Engineer: The target is acyl carrier protein from Algoriphagus: MDDTVQTTKEKILETIIGILKKQKRFKDFEITGKTHLDRDLKMNAVEIAKFARGMEVSFGIQITSNTMVFLRDMESLVFYIDTQIFKKITQV

The starting nanobody, numbered sequentially along its chain: QVQLQESGGGLVQPGGSLRLSCAASGSSIKNYMMGWYRQPPGKQREWVATILPDGITFYADSVKGRFAISRDNAKNTVYLQMNDLKPEDTAVYYCNALGLSDSSWGQGTQVTVSS

The two are predicted to dock like this:
Amino acid sequence: MDDTVQTTKEKILETIIGILKKQKRFKDFEITGKTHLDRDLKMNAVEIAKFARGMEVSFGIQITSNTMVFLRDMESLVFYIDTQIFKKITQV
Amino acid sequence: QVQLQESGGGLVQPGGSLRLSCAASGSSIKNYMMGWYRQPPGKQREWVATILPDGITFYADSVKGRFAISRDNAKNTVYLQMNDLKPEDTAVYYCNALGLSDSSWGQGTQVTVSS
């Protein structure tokens, strides 16, 4: 019962993994919260830009290229996205 | 510029259910973060639930497990299914649309939970 309820951060993680796997090169990668964009995925600038744009559309938030310079693993992106969503919710 | 109109409010007994609707016009809500807020009598407006463009949902602790937000982009409409209603859920319920650079509020619909 309670074990089937995903946390907000788990839902965000699942979603960004799905967004990333829309790019063919990453389809079969094993991706977790610990996965690093450079060390593990070796993403180039085009791949990062596509990823960022997909996240912006899915979550309804802005994700700048400057943000992507500093947030280099999946769990740091999840935390940032969660924070930005609640910032928008509370600013109304 | 999105215009929002809520409906479905009313008087219901504790333990009852209601489904609120929020019909949007003027623009598609497809890329909007949509939400429900409520203002209890004599209190400040408080957040209830949010649904993102991709369908991920968020809920205030006080309504988790009882309320469900959903969206139907084809009908340009957002819903709030409210189950197991309690007197403390009594409030005016407002729909909100948040775009990247704009936001809109509906006029509200009254929900009264009373025995």

Analyst: Every structure and binding outcome here is computed, not measured.

Engineer: Could P53Y, in CDR2, give the binder a tighter hold?

Analyst: No, a far looser hold is predicted. Pro53 rests against target Ser58, Phe59 and Gly60, while the tyrosine variant finds no reliable pose. That spot may need proline's compact, rigid ring.

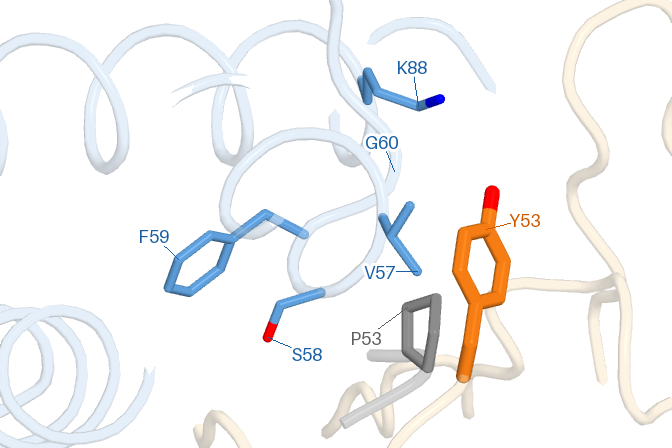
P53Y near target Ser58, Phe59 and Gly60, with the old side chain gray, the new one orange and target residues blue. Each close-up shows one of several predicted models, with close polar atoms joined by dashes; some don't hold up in repeat predictions, and the text doesn't count them.

Engineer: L52F, next door: good idea or bad idea?

Analyst: Bad idea; predicted binding drops sharply. Leu52 touches target Phe59, but with phenylalanine the complex is too uncertain to read. The ring is probably too bulky.

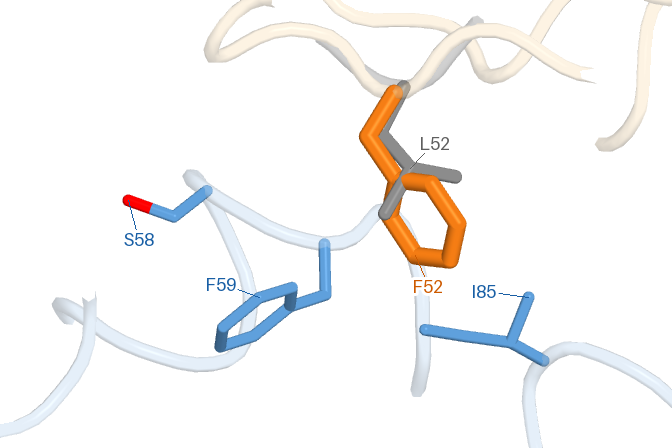
L52F, overlaid on the earlier pose, near target Phe59 and Ile85.

Engineer: Categorise L52V: affinity-enhancing, reducing or neutral.

Analyst: Affinity-enhancing, as modelled, so it becomes the baseline. Valine keeps the contact with target Phe59. The contacts don't explain the gain, though a shorter hydrophobic side chain may fit more easily.

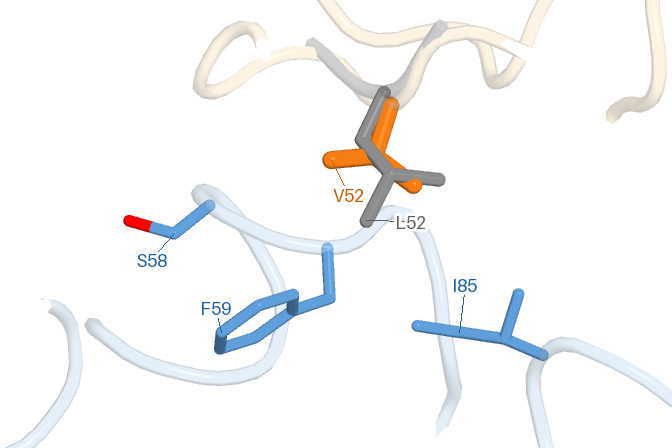
L52V near target Phe59 and Ile85.

Engineer: Could M33I, in CDR1, tighten the hold?

Analyst: Yes, the predicted hold is tighter, and the swap stays. Met33 touches target Ile85 and Lys88; isoleucine keeps Lys88 and trades Ile85 for Gly60. Its stiffer, branched shape may sit better against that target loop.

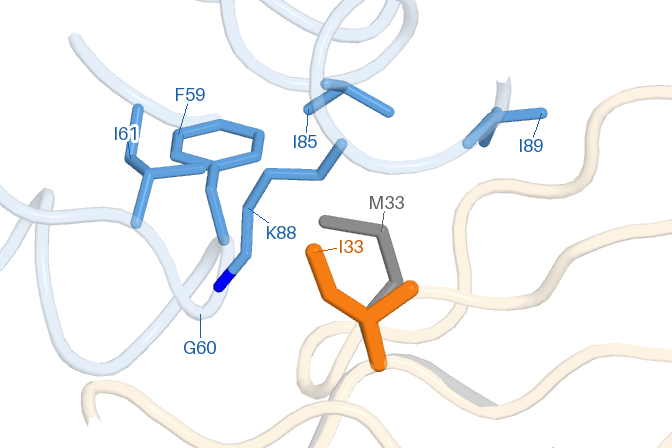
M33I near target Gly60, Ile85 and Lys88.

Engineer: Is P53I a good idea on this L52V+M33I baseline?

Analyst: No, computed binding falls steeply. Isoleucine only grazes target Val57, Ser58 and Gly60. Binder Phe58 also loses target Phe86, Leu100 loses target Ile61, and Gly99 loses its hydrogen bond to target Lys88. Proline may help seat the whole binder.

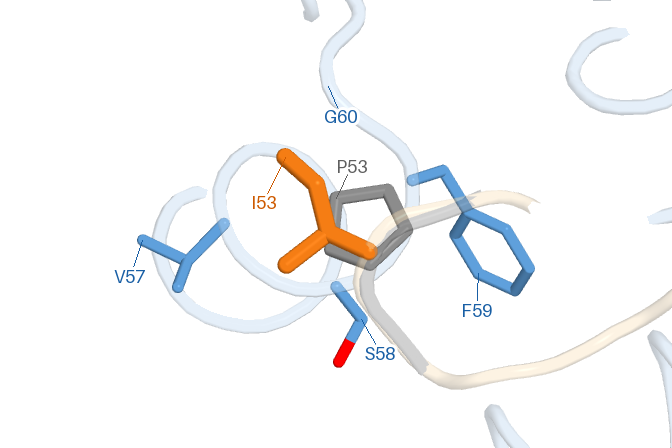
P53I near target Val57, Ser58 and Gly60.

Engineer: How would you categorise F58P, in CDR2?

Analyst: Strongly affinity-reducing, by prediction. The binder's Phe58 spans target Thr8, Ile85 and Phe86, whereas proline merely brushes Ile89. Binder Leu100 gains target Gly60, but Trp47 loses target Phe86. This helical patch seems to need a broad nonpolar ring.

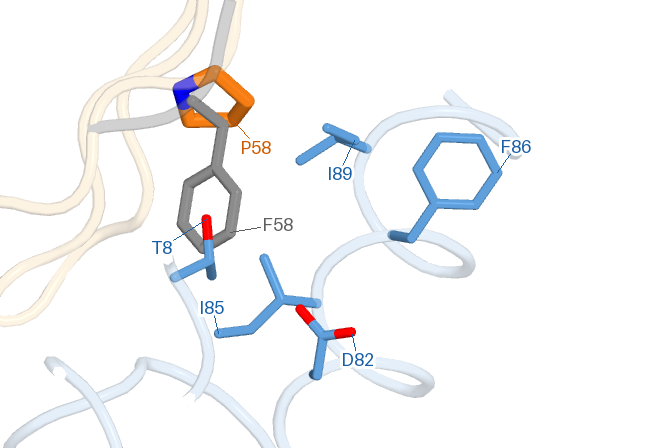
F58P near target Thr8, Ile85, Phe86 and Ile89.

Engineer: Could L98F, in CDR3, give a firmer grip?

Analyst: No, the modelled grip is much weaker. Leu98 lies against target Lys88 and Val92, and phenylalanine keeps only Lys88. A flat ring apparently can't meet both as leucine's branched tip does.

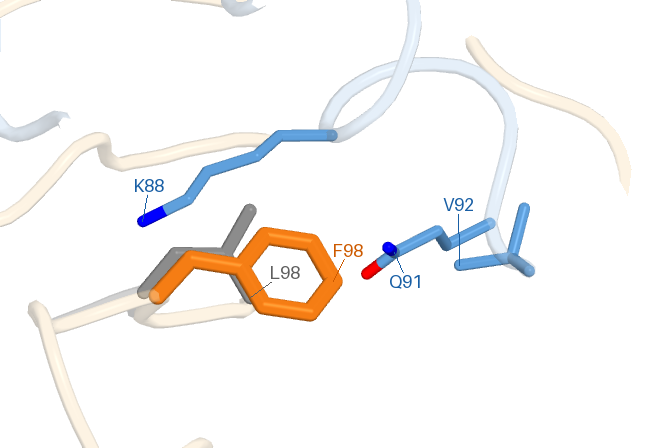
L98F near target Lys88 and Val92.

Engineer: G99A, also in CDR3: good or bad for binding?

Analyst: Bad; expected binding drops a long way. The Gly99 backbone hydrogen-bonds to target Lys88, which alanine hardly reaches. Glycine may allow a backbone shape that the bond needs. Binder Asp54 also loses a hydrogen bond to target Thr15.

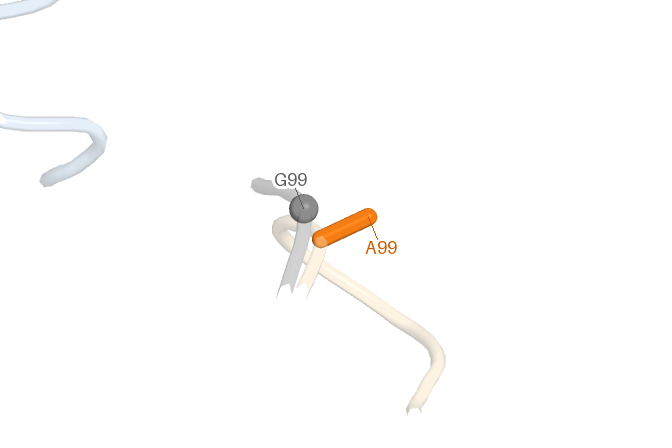
G99A, with no target residue close enough to draw.

Engineer: Categorise P53Y again, now on top of L52V+M33I.

Analyst: Strongly affinity-reducing in this prediction too. Of proline's three target partners, tyrosine retains only Ser58. Binder Ile56 gains target Thr15, but Asp54 loses its hydrogen bonds to target Thr15 and Ser58, and binder Phe58 loses target Phe86. As with isoleucine, replacing proline seems to unsettle the loop.

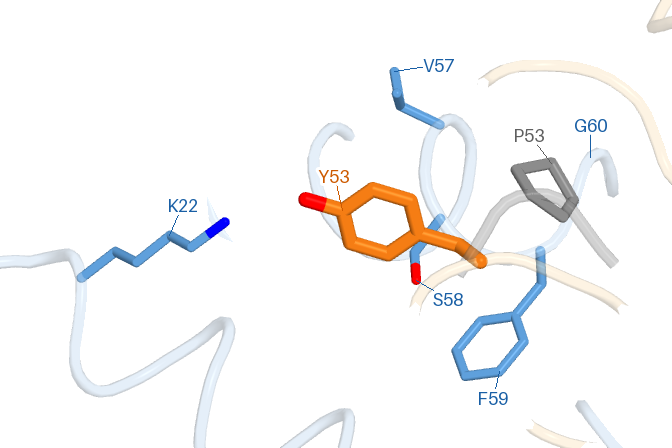
P53Y near target Ser58, Phe59 and Gly60.

Engineer: Could T50L, in CDR2, strengthen the hold?

Analyst: No, it is predicted to loosen greatly. Thr50 touches target Ile89, and leucine adds Ile85, while binder Phe58 picks up target Ile12. But binder Trp47, Val52 and Pro53 lose target Phe86, Ile85 and Ser58, respectively. The longer side chain probably pushes its neighbours off the surface.

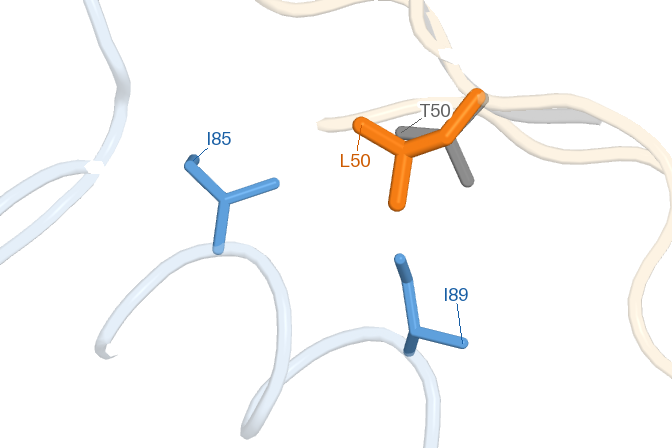
T50L near target Ile85 and Ile89.

Engineer: Good idea or bad idea: F58E?

Analyst: Bad idea, with a large predicted loss. The ring that covers target Thr8, Ile85 and Phe86 is gone, and no dependable pose emerges. A charged glutamate is likely a poor substitute on this mostly nonpolar patch.

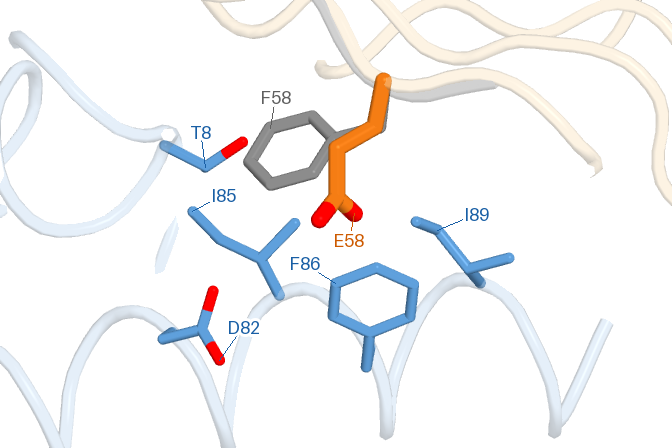
F58E, overlaid on the earlier pose, near target Thr8, Ile85 and Phe86.

Engineer: Which category fits D54A, in CDR2?

Analyst: Strongly affinity-enhancing, as computed, and it joins the baseline. Alanine gives up aspartate's contact and hydrogen bond with target Thr15, yet still lies against target Ser58 and keeps their backbone-to-backbone hydrogen bond. Partly burying a charge may cost more than the Thr15 bond repays. That also suggests losing this bond isn't what hurts the earlier variants.

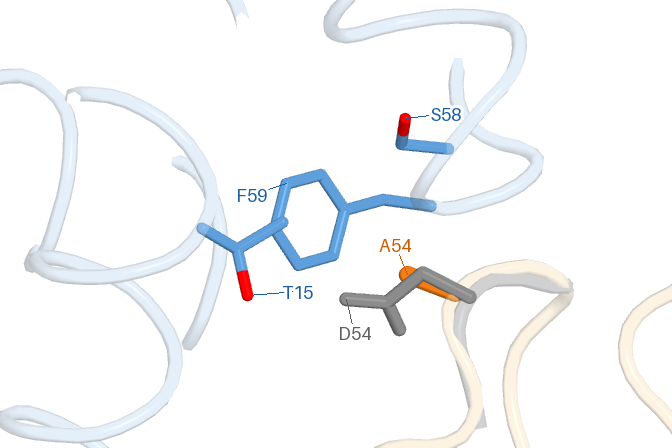
D54A near target Thr15 and Ser58.

Engineer: Could V52W make the hold tighter?

Analyst: No, far looser in the prediction. Val52 in this baseline touches target Phe59 and Ile85, while tryptophan yields no trustworthy pose. With valine ahead of leucine and both aromatics far behind, space here looks limited.

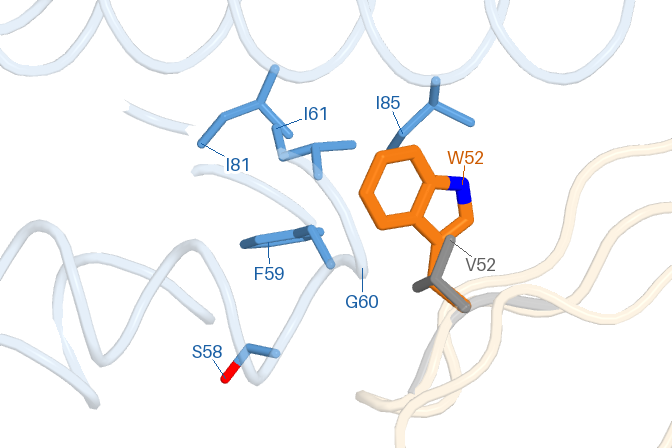
V52W, overlaid on the earlier pose, near target Phe59 and Ile85.

Engineer: Is T50V good or bad for binding?

Analyst: Neither, really. Predicted binding holds about steady, so Thr50 stays. Valine keeps target Ile89; binder Leu98 gains that residue too, and binder Phe58 loses target Phe86. Valine, unlike leucine, matches threonine's shape, so size seems to matter more than the hydroxyl.

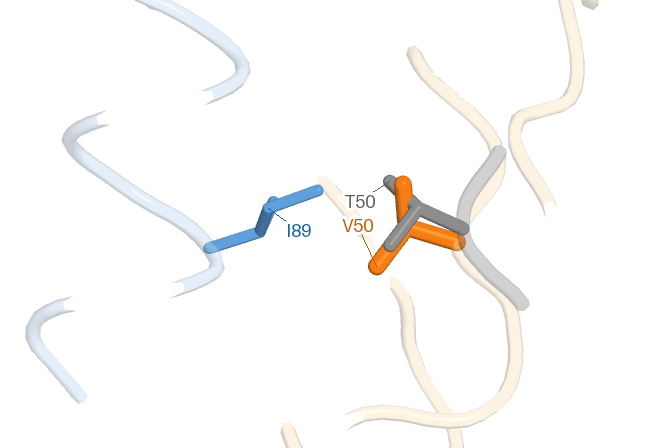
T50V near target Ile89.

Engineer: Categorise I33Y.

Analyst: Affinity-reducing by a wide margin, as modelled. Tyrosine keeps target Gly60 and Lys88, adds Phe59 and Ile85, and hydrogen-bonds to the Phe59 backbone. Binder Ala54 and Phe58 gain target Phe59 and Ile89, respectively. However, binder Val52 loses target Phe59, and Pro53 loses target Ser58 and Gly60. The ring seems to make its contacts by displacing part of CDR2.

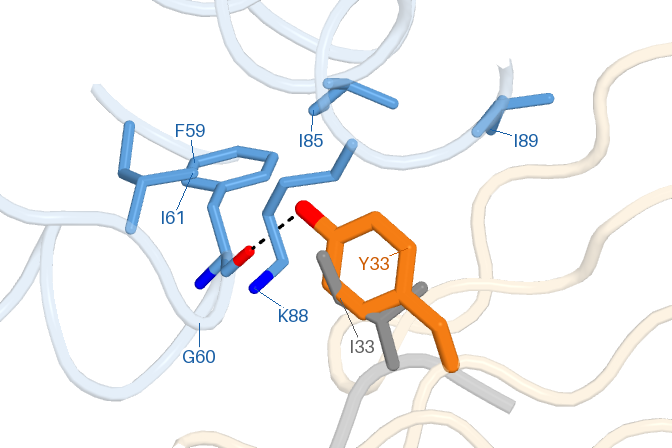
I33Y near target Phe59, Gly60, Ile85 and Lys88.

Engineer: Could L100I, in CDR3, tighten the grip?

Analyst: No, the predicted grip stays similar, so Leu100 remains. Isoleucine keeps target Ile61 and adds Gln62. This target loop appears to accept either branched shape.

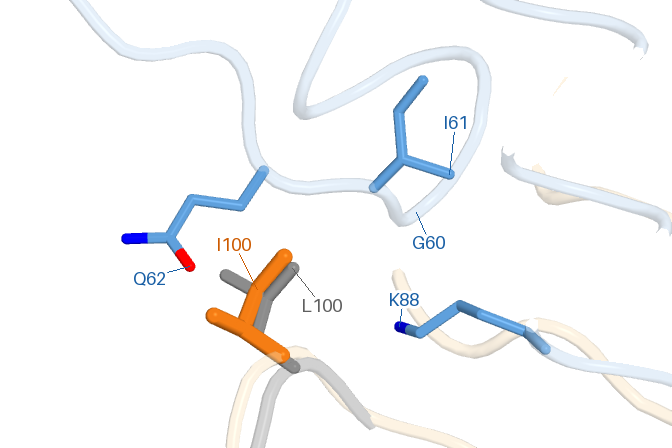
L100I near target Ile61 and Gln62.

Engineer: Which design comes out best?

Analyst: M33I+L52V+D54A, with a confidently modelled interface and far better predicted binding than the start: QVQLQESGGGLVQPGGSLRLSCAASGSSIKNYIMGWYRQPPGKQREWVATIVPAGITFYADSVKGRFAISRDNAKNTVYLQMNDLKPEDTAVYYCNALGLSDSSWGQGTQVTVSS

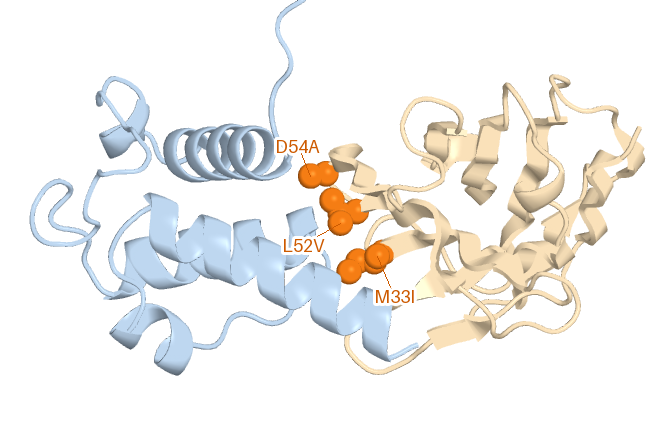
The final complex, with the target pale blue, the binder pale orange and the changed side chains as orange spheres.

Engineer: What does this target want from a binder?

Analyst: The predictions favor close, mostly nonpolar packing around target Phe59 and the helix bearing Ile85, Phe86, Lys88 and Ile89. On the binder, that means compact branched side chains at 33 and 52, threonine or valine at 50, proline at 53, and a small uncharged residue at 54, whose backbone bonds to target Ser58. They also favor the binder's Phe58 over the helical patch, Leu98 against target Lys88 and Val92, glycine at 99 for its backbone bond, and leucine or isoleucine at 100.

Binder Tyr37, Trp47 and Trp105 in the framework, and Ile56 in CDR2, complete the interface, with Tyr37 hydrogen-bonding to the backbone of target Ile89. No step tests alternatives to those.

The predictions disfavor aromatic rings at binder positions 33, 52, 53 and 98, extra length at 50, and acidic side chains at 54 and 58. New contacts seem to count for little when they come at the expense of neighbouring ones.